# Fitting a helical minibinder to an Hpt domain

How can a binder cover greasy side chains that lie among charged ones? That is the problem posed by this Hpt domain-containing protein from Gammaproteobacteria, whose largely helical site mixes leucine, isoleucine and valine with lysines and acidic residues.

Target sequence: MSVIDQEHAISLLGGHEVIYKKILQKFIDSVDAGSYSFTANDVNGDFDAVARIIHSVKGVSENVGAMKVKELAVVLDQQAKDHLTNDIISGIDGYNAAMAEACNEIRQILSL

Starting minibinder, 64 residues: MTREERKAALLAIVEALDDILNELVDKTFPLMPSSVEQAPIVEEIDIAKKARDKAMREIEELDQ

The two are predicted to dock like this:
Amino acid sequence: MSVIDQEHAISLLGGHEVIYKKILQKFIDSVDAGSYSFTANDVNGDFDAVARIIHSVKGVSENVGAMKVKELAVVLDQQAKDHLTNDIISGIDGYNAAMAEACNEIRQILSL
Amino acid sequence: MTREERKAALLAIVEALDDILNELVDKTFPLMPSSVEQAPIVEEIDIAKKARDKAMREIEELDQ
Repeated sequence: MSVIDQEHAISLLGGHEVIYKKILQKFIDSVDAGSYSFTANDVNGDFDAVARIIHSVKGVSENVGAMKVKELAVVLDQQAKDHLTNDIISGIDGYNAAMAEACNEIRQILSL
Repeated sequence: MTREERKAALLAIVEALDDILNELVDKTFPLMPSSVEQAPIVEEIDIAKKARDKAMREIEELDQ
């Protein structure tokens, strides 16, 4: 299974590959800016900010085709709604690994 | 894909396309020196607007 499901993501956009590439570049820029990163300290100190990041990643990951990230974000989002702080913290390493894998493939798609 | 997941993806698409449109209209288009260079930017703007309108219509349908 591909790390990035481009066909799925492009179909959500109505088949517009040029627009998909722009969405991929925006995603990389956001990752580089730290927009989707959080730590255990953030979960304990600013829970609402972490919940907003997780909720945002759920939709954004689907748009780029990062389906493993999306699956983890769905789980994390439910844990945030249920205020399962320790479960979220336990998931951070897996979330970071899936995100790094997705970004690596997206950079290759964009020839970066 | 659940209804909630589809709506979240569509909302994220709208947000991304709004940012892309703002950049194309406000930054990229004004830097083009001639109609030859402007034409592909106008096409990208049109495509992005159509994709955004489609996503908005789908969100409205899910809300019914």

All structures here are predicted, and each effect reflects a computed assessment of the interface, not a measurement. Every variant is built on the running best, initially the starting design, and compared with it.

## The first helix

Problem: Binder Leu24 only grazes target Lys22. What does the polar substitution L24Q do?

Solution: Computed binding goes down. Gln24 still grazes Lys22, and binder Glu44 gains packing against that lysine. These contacts do not explain the loss.

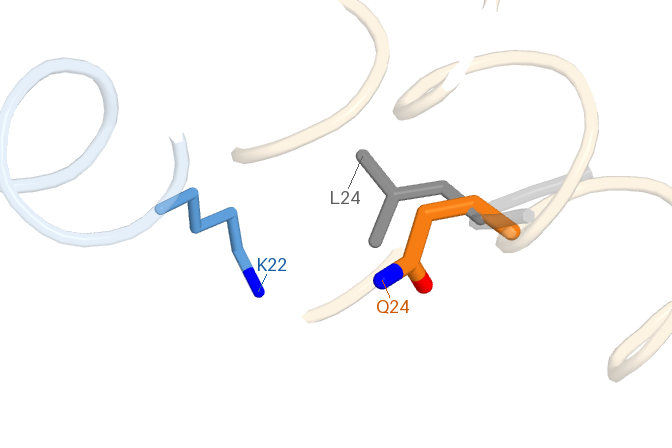
L24Q near target Lys22, with the old side chain gray, the new one orange and target residues blue. In every panel, a dashed line is a polar contact in that particular model; the discussion ignores those that don't recur across predictions.

Problem: Binder Arg6 brushes target Leu12, as binder Leu24 does target Lys22. What follows from R6Q with L24V?

Solution: Computed binding falls sharply, and no reliable pose emerges. Valine suits helices less well than leucine, but neither substitution can be blamed separately.

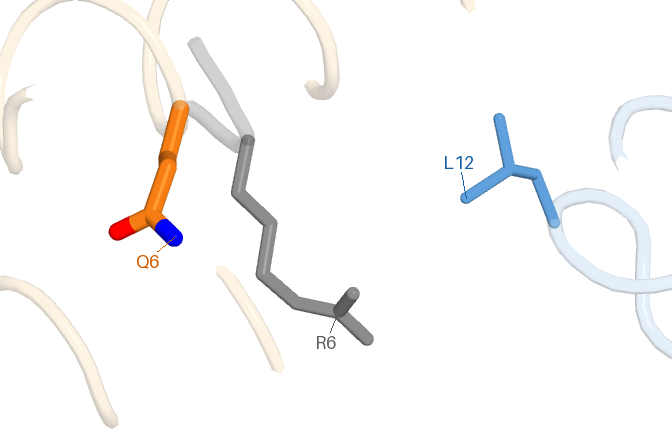
R6Q near target Leu12, overlaid on the earlier pose.

Problem: Binder Ala16 rests against target Ile23 and Lys26. How does A16K fare?

Solution: Computed binding goes far down, with no dependable pose. A long, positive side chain is plausibly ill suited to a spot between a hydrophobic residue and another lysine.

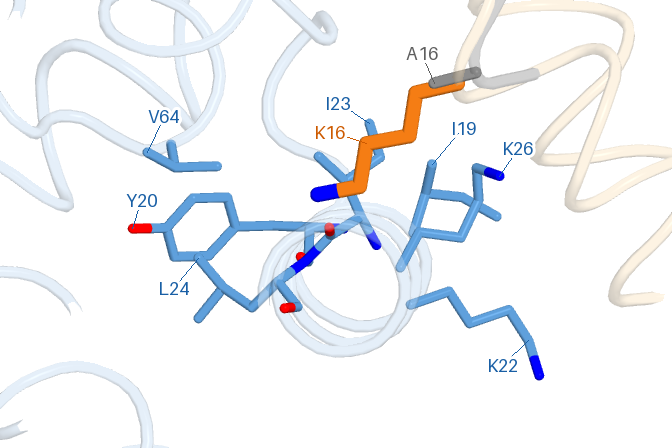
A16K overlaid on the earlier pose, among target residues including Ile19, Lys22, Ile23 and Lys26.

Problem: Binder Ile20 packs against target Lys22. What happens with the larger ring system of I20W?

Solution: Computed binding drops. Trp20 keeps the Lys22 contact, but binder Glu5, Ala9 and Ala12 lose their packing against target Lys70, Glu62 and Gly59, respectively. The bulky ring may lever the helix away.

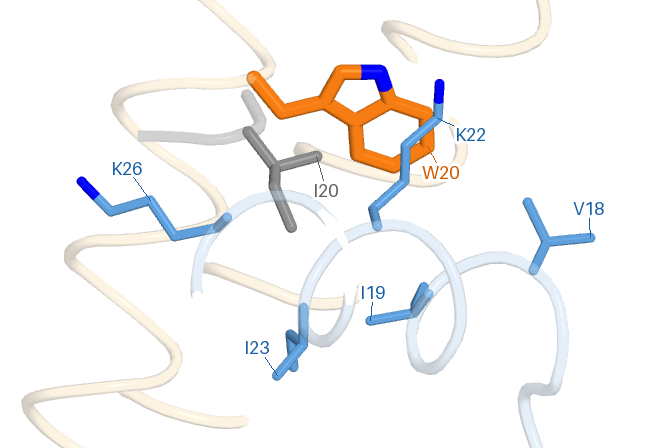
I20W with target Val18, Ile19, Lys22, Ile23 and Lys26.

Problem: Binder Ala9 lies against target Glu62. What is the effect of A9N?

Solution: Computed binding goes down steeply, and the pose becomes uncertain. Asparagine is larger and less helix-friendly than alanine, and either property could disturb a close approach.

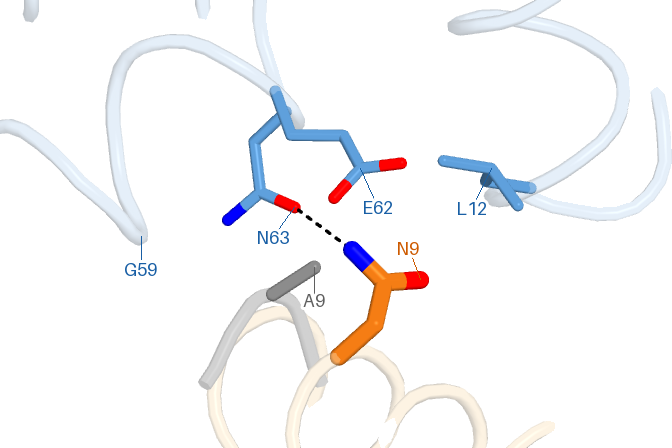
A9N with target Leu12, Gly59, Glu62 and Asn63.

Problem: Binder Ala16, against target Ile23 and Lys26, now receives an uncharged side chain. What does A16L do?

Solution: Again computed binding falls a long way, without a trustworthy pose. Since lysine and leucine both fare badly, room seems limited in this particular design.

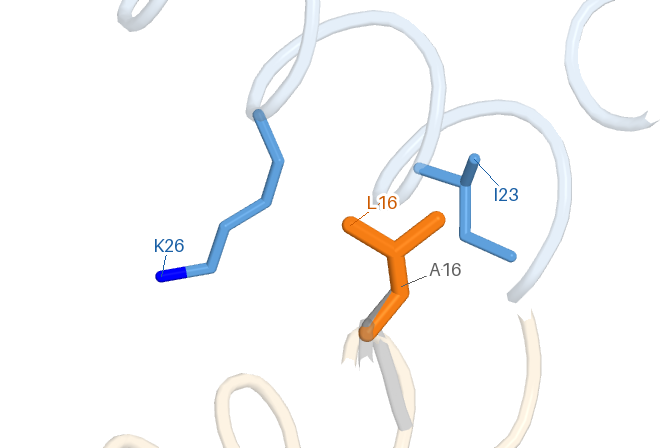
A16L with target Ile23 and Lys26.

## The second helix and target Lys22

Problem: Binder Glu44 forms a salt bridge with target Lys22. What comes of reversing its charge with E44K?

Solution: Computed binding goes down. The binder adopts a different pose, in which Lys44 has no lasting target contact. The lost charge pair probably helps position the second helix.

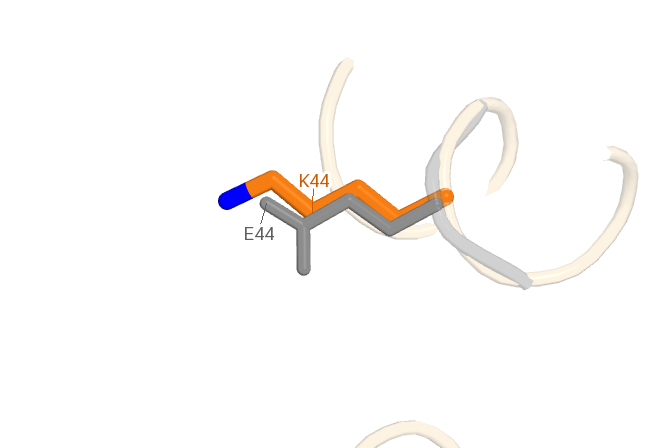
E44K, with the old binder overlaid on the new pose and no target residue close enough to draw.

Problem: What if binder Glu44, the partner of target Lys22, turns hydrophobic through E44V?

Solution: The drop in computed binding is large, and no pose is reliable. Neither valine nor lysine can pair with Lys22, which suggests that the acid matters. Valine may also weaken the helix.

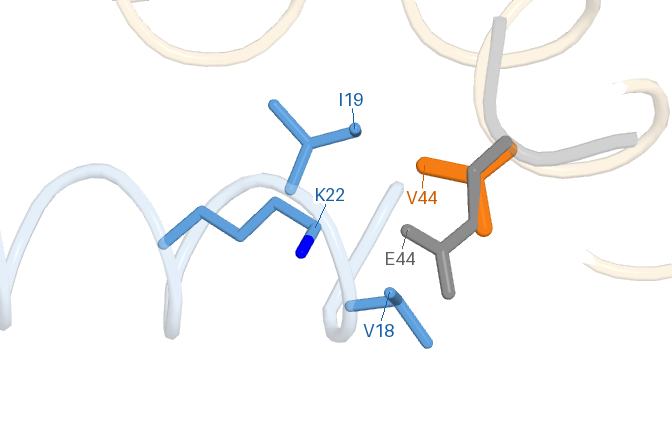
E44V overlaid on the earlier pose, with target Val18, Ile19 and Lys22.

## The hydrophobic patch and its neighbours

Problem: Binder Ala12 sits against target Gly59 and Val60, while binder Ala51 skims target Leu13 and His16. What do A12L and A51L do together?

Solution: Computed binding goes far down, leaving no credible pose. Glycine lets a helix come very close, so crowding at position 12 is a reasonable suspicion, though that substitution is not tested alone.

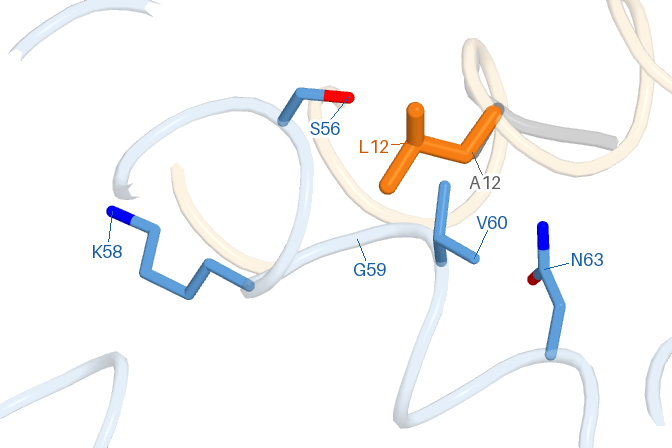
A12L overlaid on the earlier pose, with target Ser56, Lys58, Gly59, Val60 and Asn63.

Problem: Binder Ile13 packs against target Leu12, Leu13 and Asn63, while binder Ala39 has no consistent target contact. How does I13L with A39K fare?

Solution: Computed binding rises sharply, and this variant becomes the running best. Binder Leu13 packs only against target Leu13, Lys39 stays clear of the target, and binder Lys27 now lies near the like charge of target Lys22. Leucine's different branching may seat the helix better, but the contacts offer no clear explanation and the credit belongs to the pair.

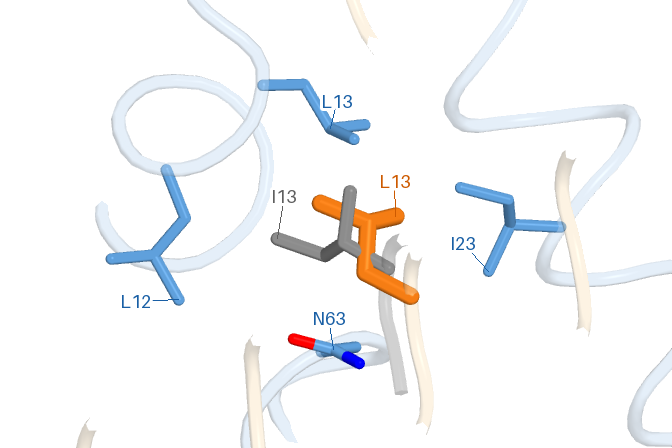
I13L with target Leu12, Leu13, Ile23 and Asn63.

Problem: In the new running best, binder Ala51 just reaches target Leu13. What does A51L do by itself?

Solution: Computed binding goes up, and the substitution is carried forward. Leu51 packs against target Leu13, His16 and Ile19, while binder Ile47 gives up its Ile19 contact. The larger side chain likely covers hydrophobic surface that alanine leaves open. This casts further suspicion on A12L in the earlier pair, although the surrounding sequence differs.

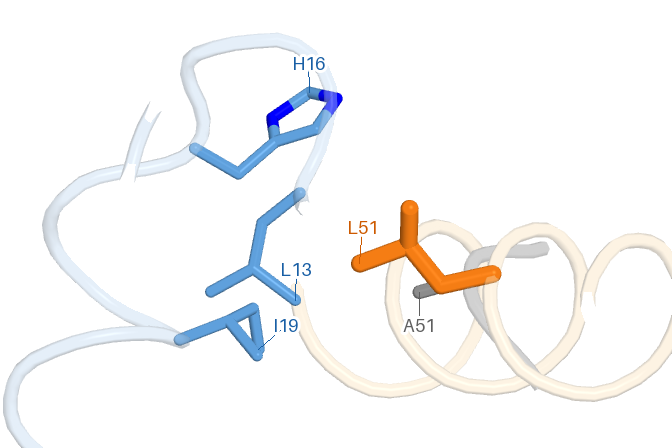
A51L with target Leu13, His16 and Ile19.

Problem: Binder Ala16 now makes only glancing contact with target Ile23 and Lys26. What does A16L do in this setting?

Solution: Computed binding holds about level, so the running best keeps alanine. Leu16 packs against target Ile23, and binder Leu13 gains contact with target Asn63. The intervening substitutions may have made room, showing that the same substitution can behave differently in a related design.

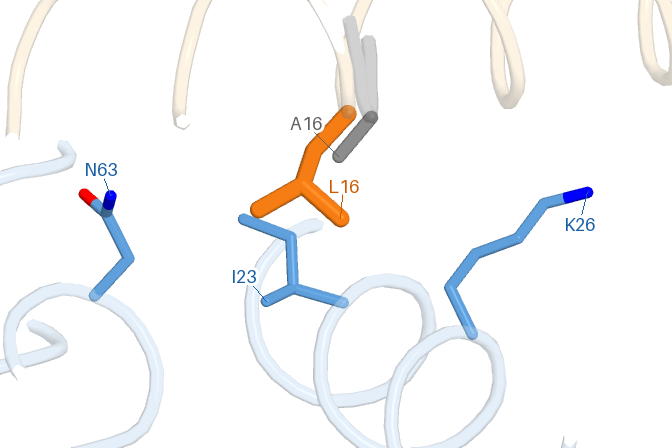
A16L with target Ile23, Lys26 and Asn63.

## The charged rim and outer surface

Problem: Binder Glu4 forms salt bridges with target Lys58 and Lys81, close to the like-charged target Asp77. What does shortening it with E4D do?

Solution: Computed binding hardly moves, and Glu4 stays. Asp4 keeps the same partners and the same acidic neighbour. Flexible lysines can presumably reach either acid.

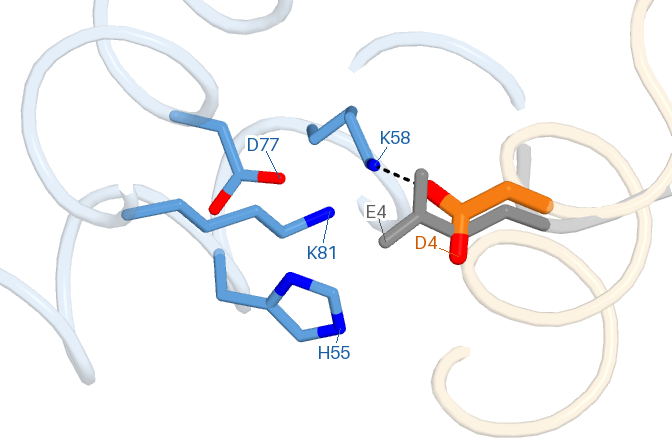
E4D with target His55, Lys58, Asp77 and Lys81.

Problem: Binder Leu11 and the loop residue Met32 have no persistent target contacts. What follows from L11E with M32S?

Solution: Computed binding is essentially unchanged, and neither is kept. Glu11 brushes target His55 and Ser32 stays away, probably too little interaction to matter.

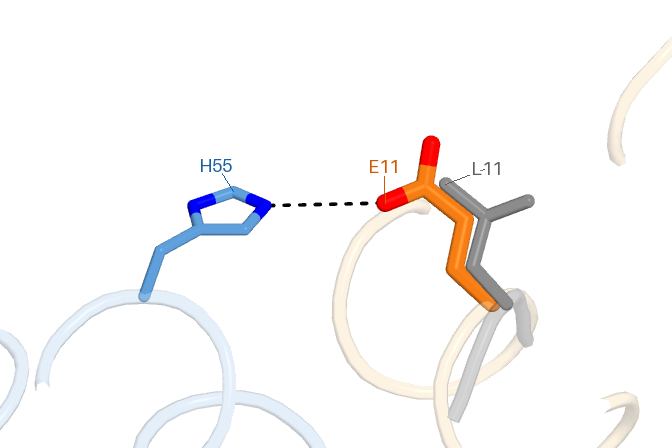
L11E near target His55.

Problem: Binder Thr28 and Met56 also lack regular contact with the target. How do T28V and M56K fare together?

Solution: The running best stands, as computed binding stays about the same. Neither new residue engages the target. Binder Lys27 is no longer close to target Lys22, but easing that possible repulsion brings no evident benefit.

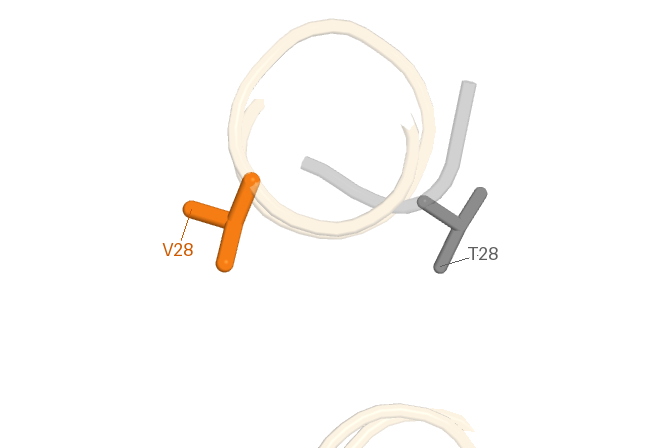
T28V, with the old binder overlaid on the new pose and no target residue close enough to draw.

Problem: Binder Glu23 makes no stable target contact. What is the effect of E23D?

Solution: Computed binding shows no real change, so Glu23 remains. Asp23 does form a salt bridge with target Lys26. That lysine already pairs with binder Asp19 in the running best, so another partner may add little.

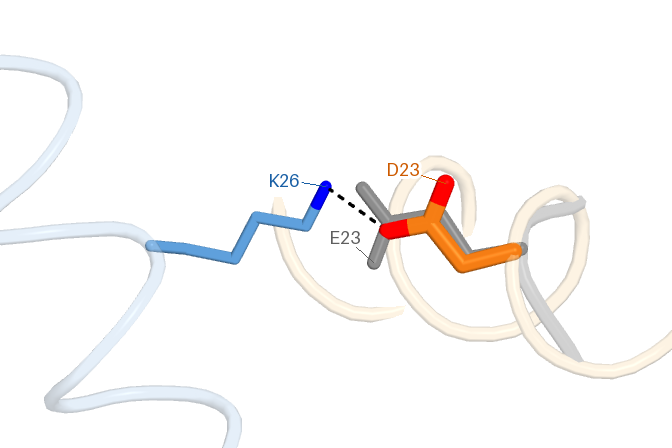
E23D near target Lys26.

Problem: Binder Gln38, like Glu23, has no sustained target contact. What happens when Q38H accompanies E23D?

Solution: Computed binding is again about level, and the pair is not adopted. Asp23 bridges to target Lys26 as before, while His38 stays off the interface. An added salt bridge need not improve a prediction.

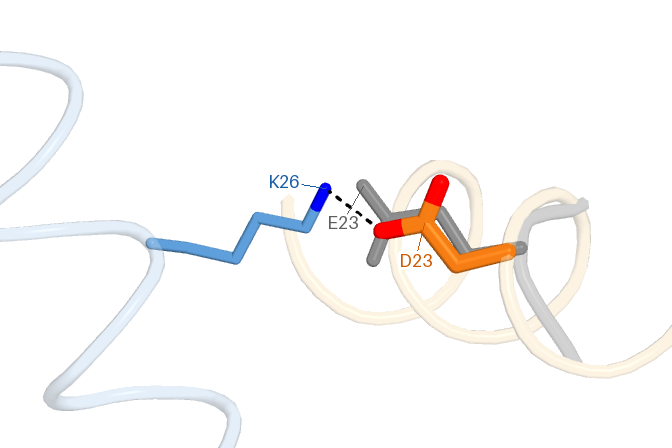
E23D near target Lys26, in the variant that also carries Q38H.

## What this target wants

The best design overall carries I13L, A39K and A51L. Its computed binding is far above that of the start, and its interface is confidently predicted.

Final sequence: MTREERKAALLALVEALDDILNELVDKTFPLMPSSVEQKPIVEEIDIAKKLRDKAMREIEELDQ

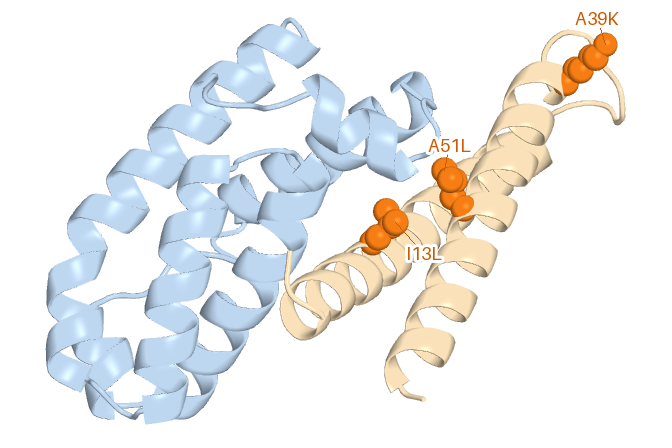
The final complex, target pale blue and binder pale orange, with side chains that differ from the start as orange spheres.

The predictions favor leucine at binder position 51, covering target Leu13, His16 and Ile19. They also favor leucine at position 13 against target Leu13, though only tested together with Lys39. Alanine suits binder positions 9 and 12, where the helix lies close to target Glu62, Gly59 and Val60, with the evidence at 12 being less direct. Isoleucine is preferred to tryptophan at position 20.

Around this core, the modelled interface pairs binder acids with target lysines. Glu44 with Lys22 has the clearest support, and either acid serves at position 4 against Lys58 and Lys81. Glu5 with Lys70 and Asp19 with Lys26 appear in the final model but are not varied.

The predictions argue against removing the acid at binder position 44, putting glutamine at 24, or adding bulk where the first helix fits closely. Alanine is the safest choice at 16, where tolerance of leucine depends on the rest of the design.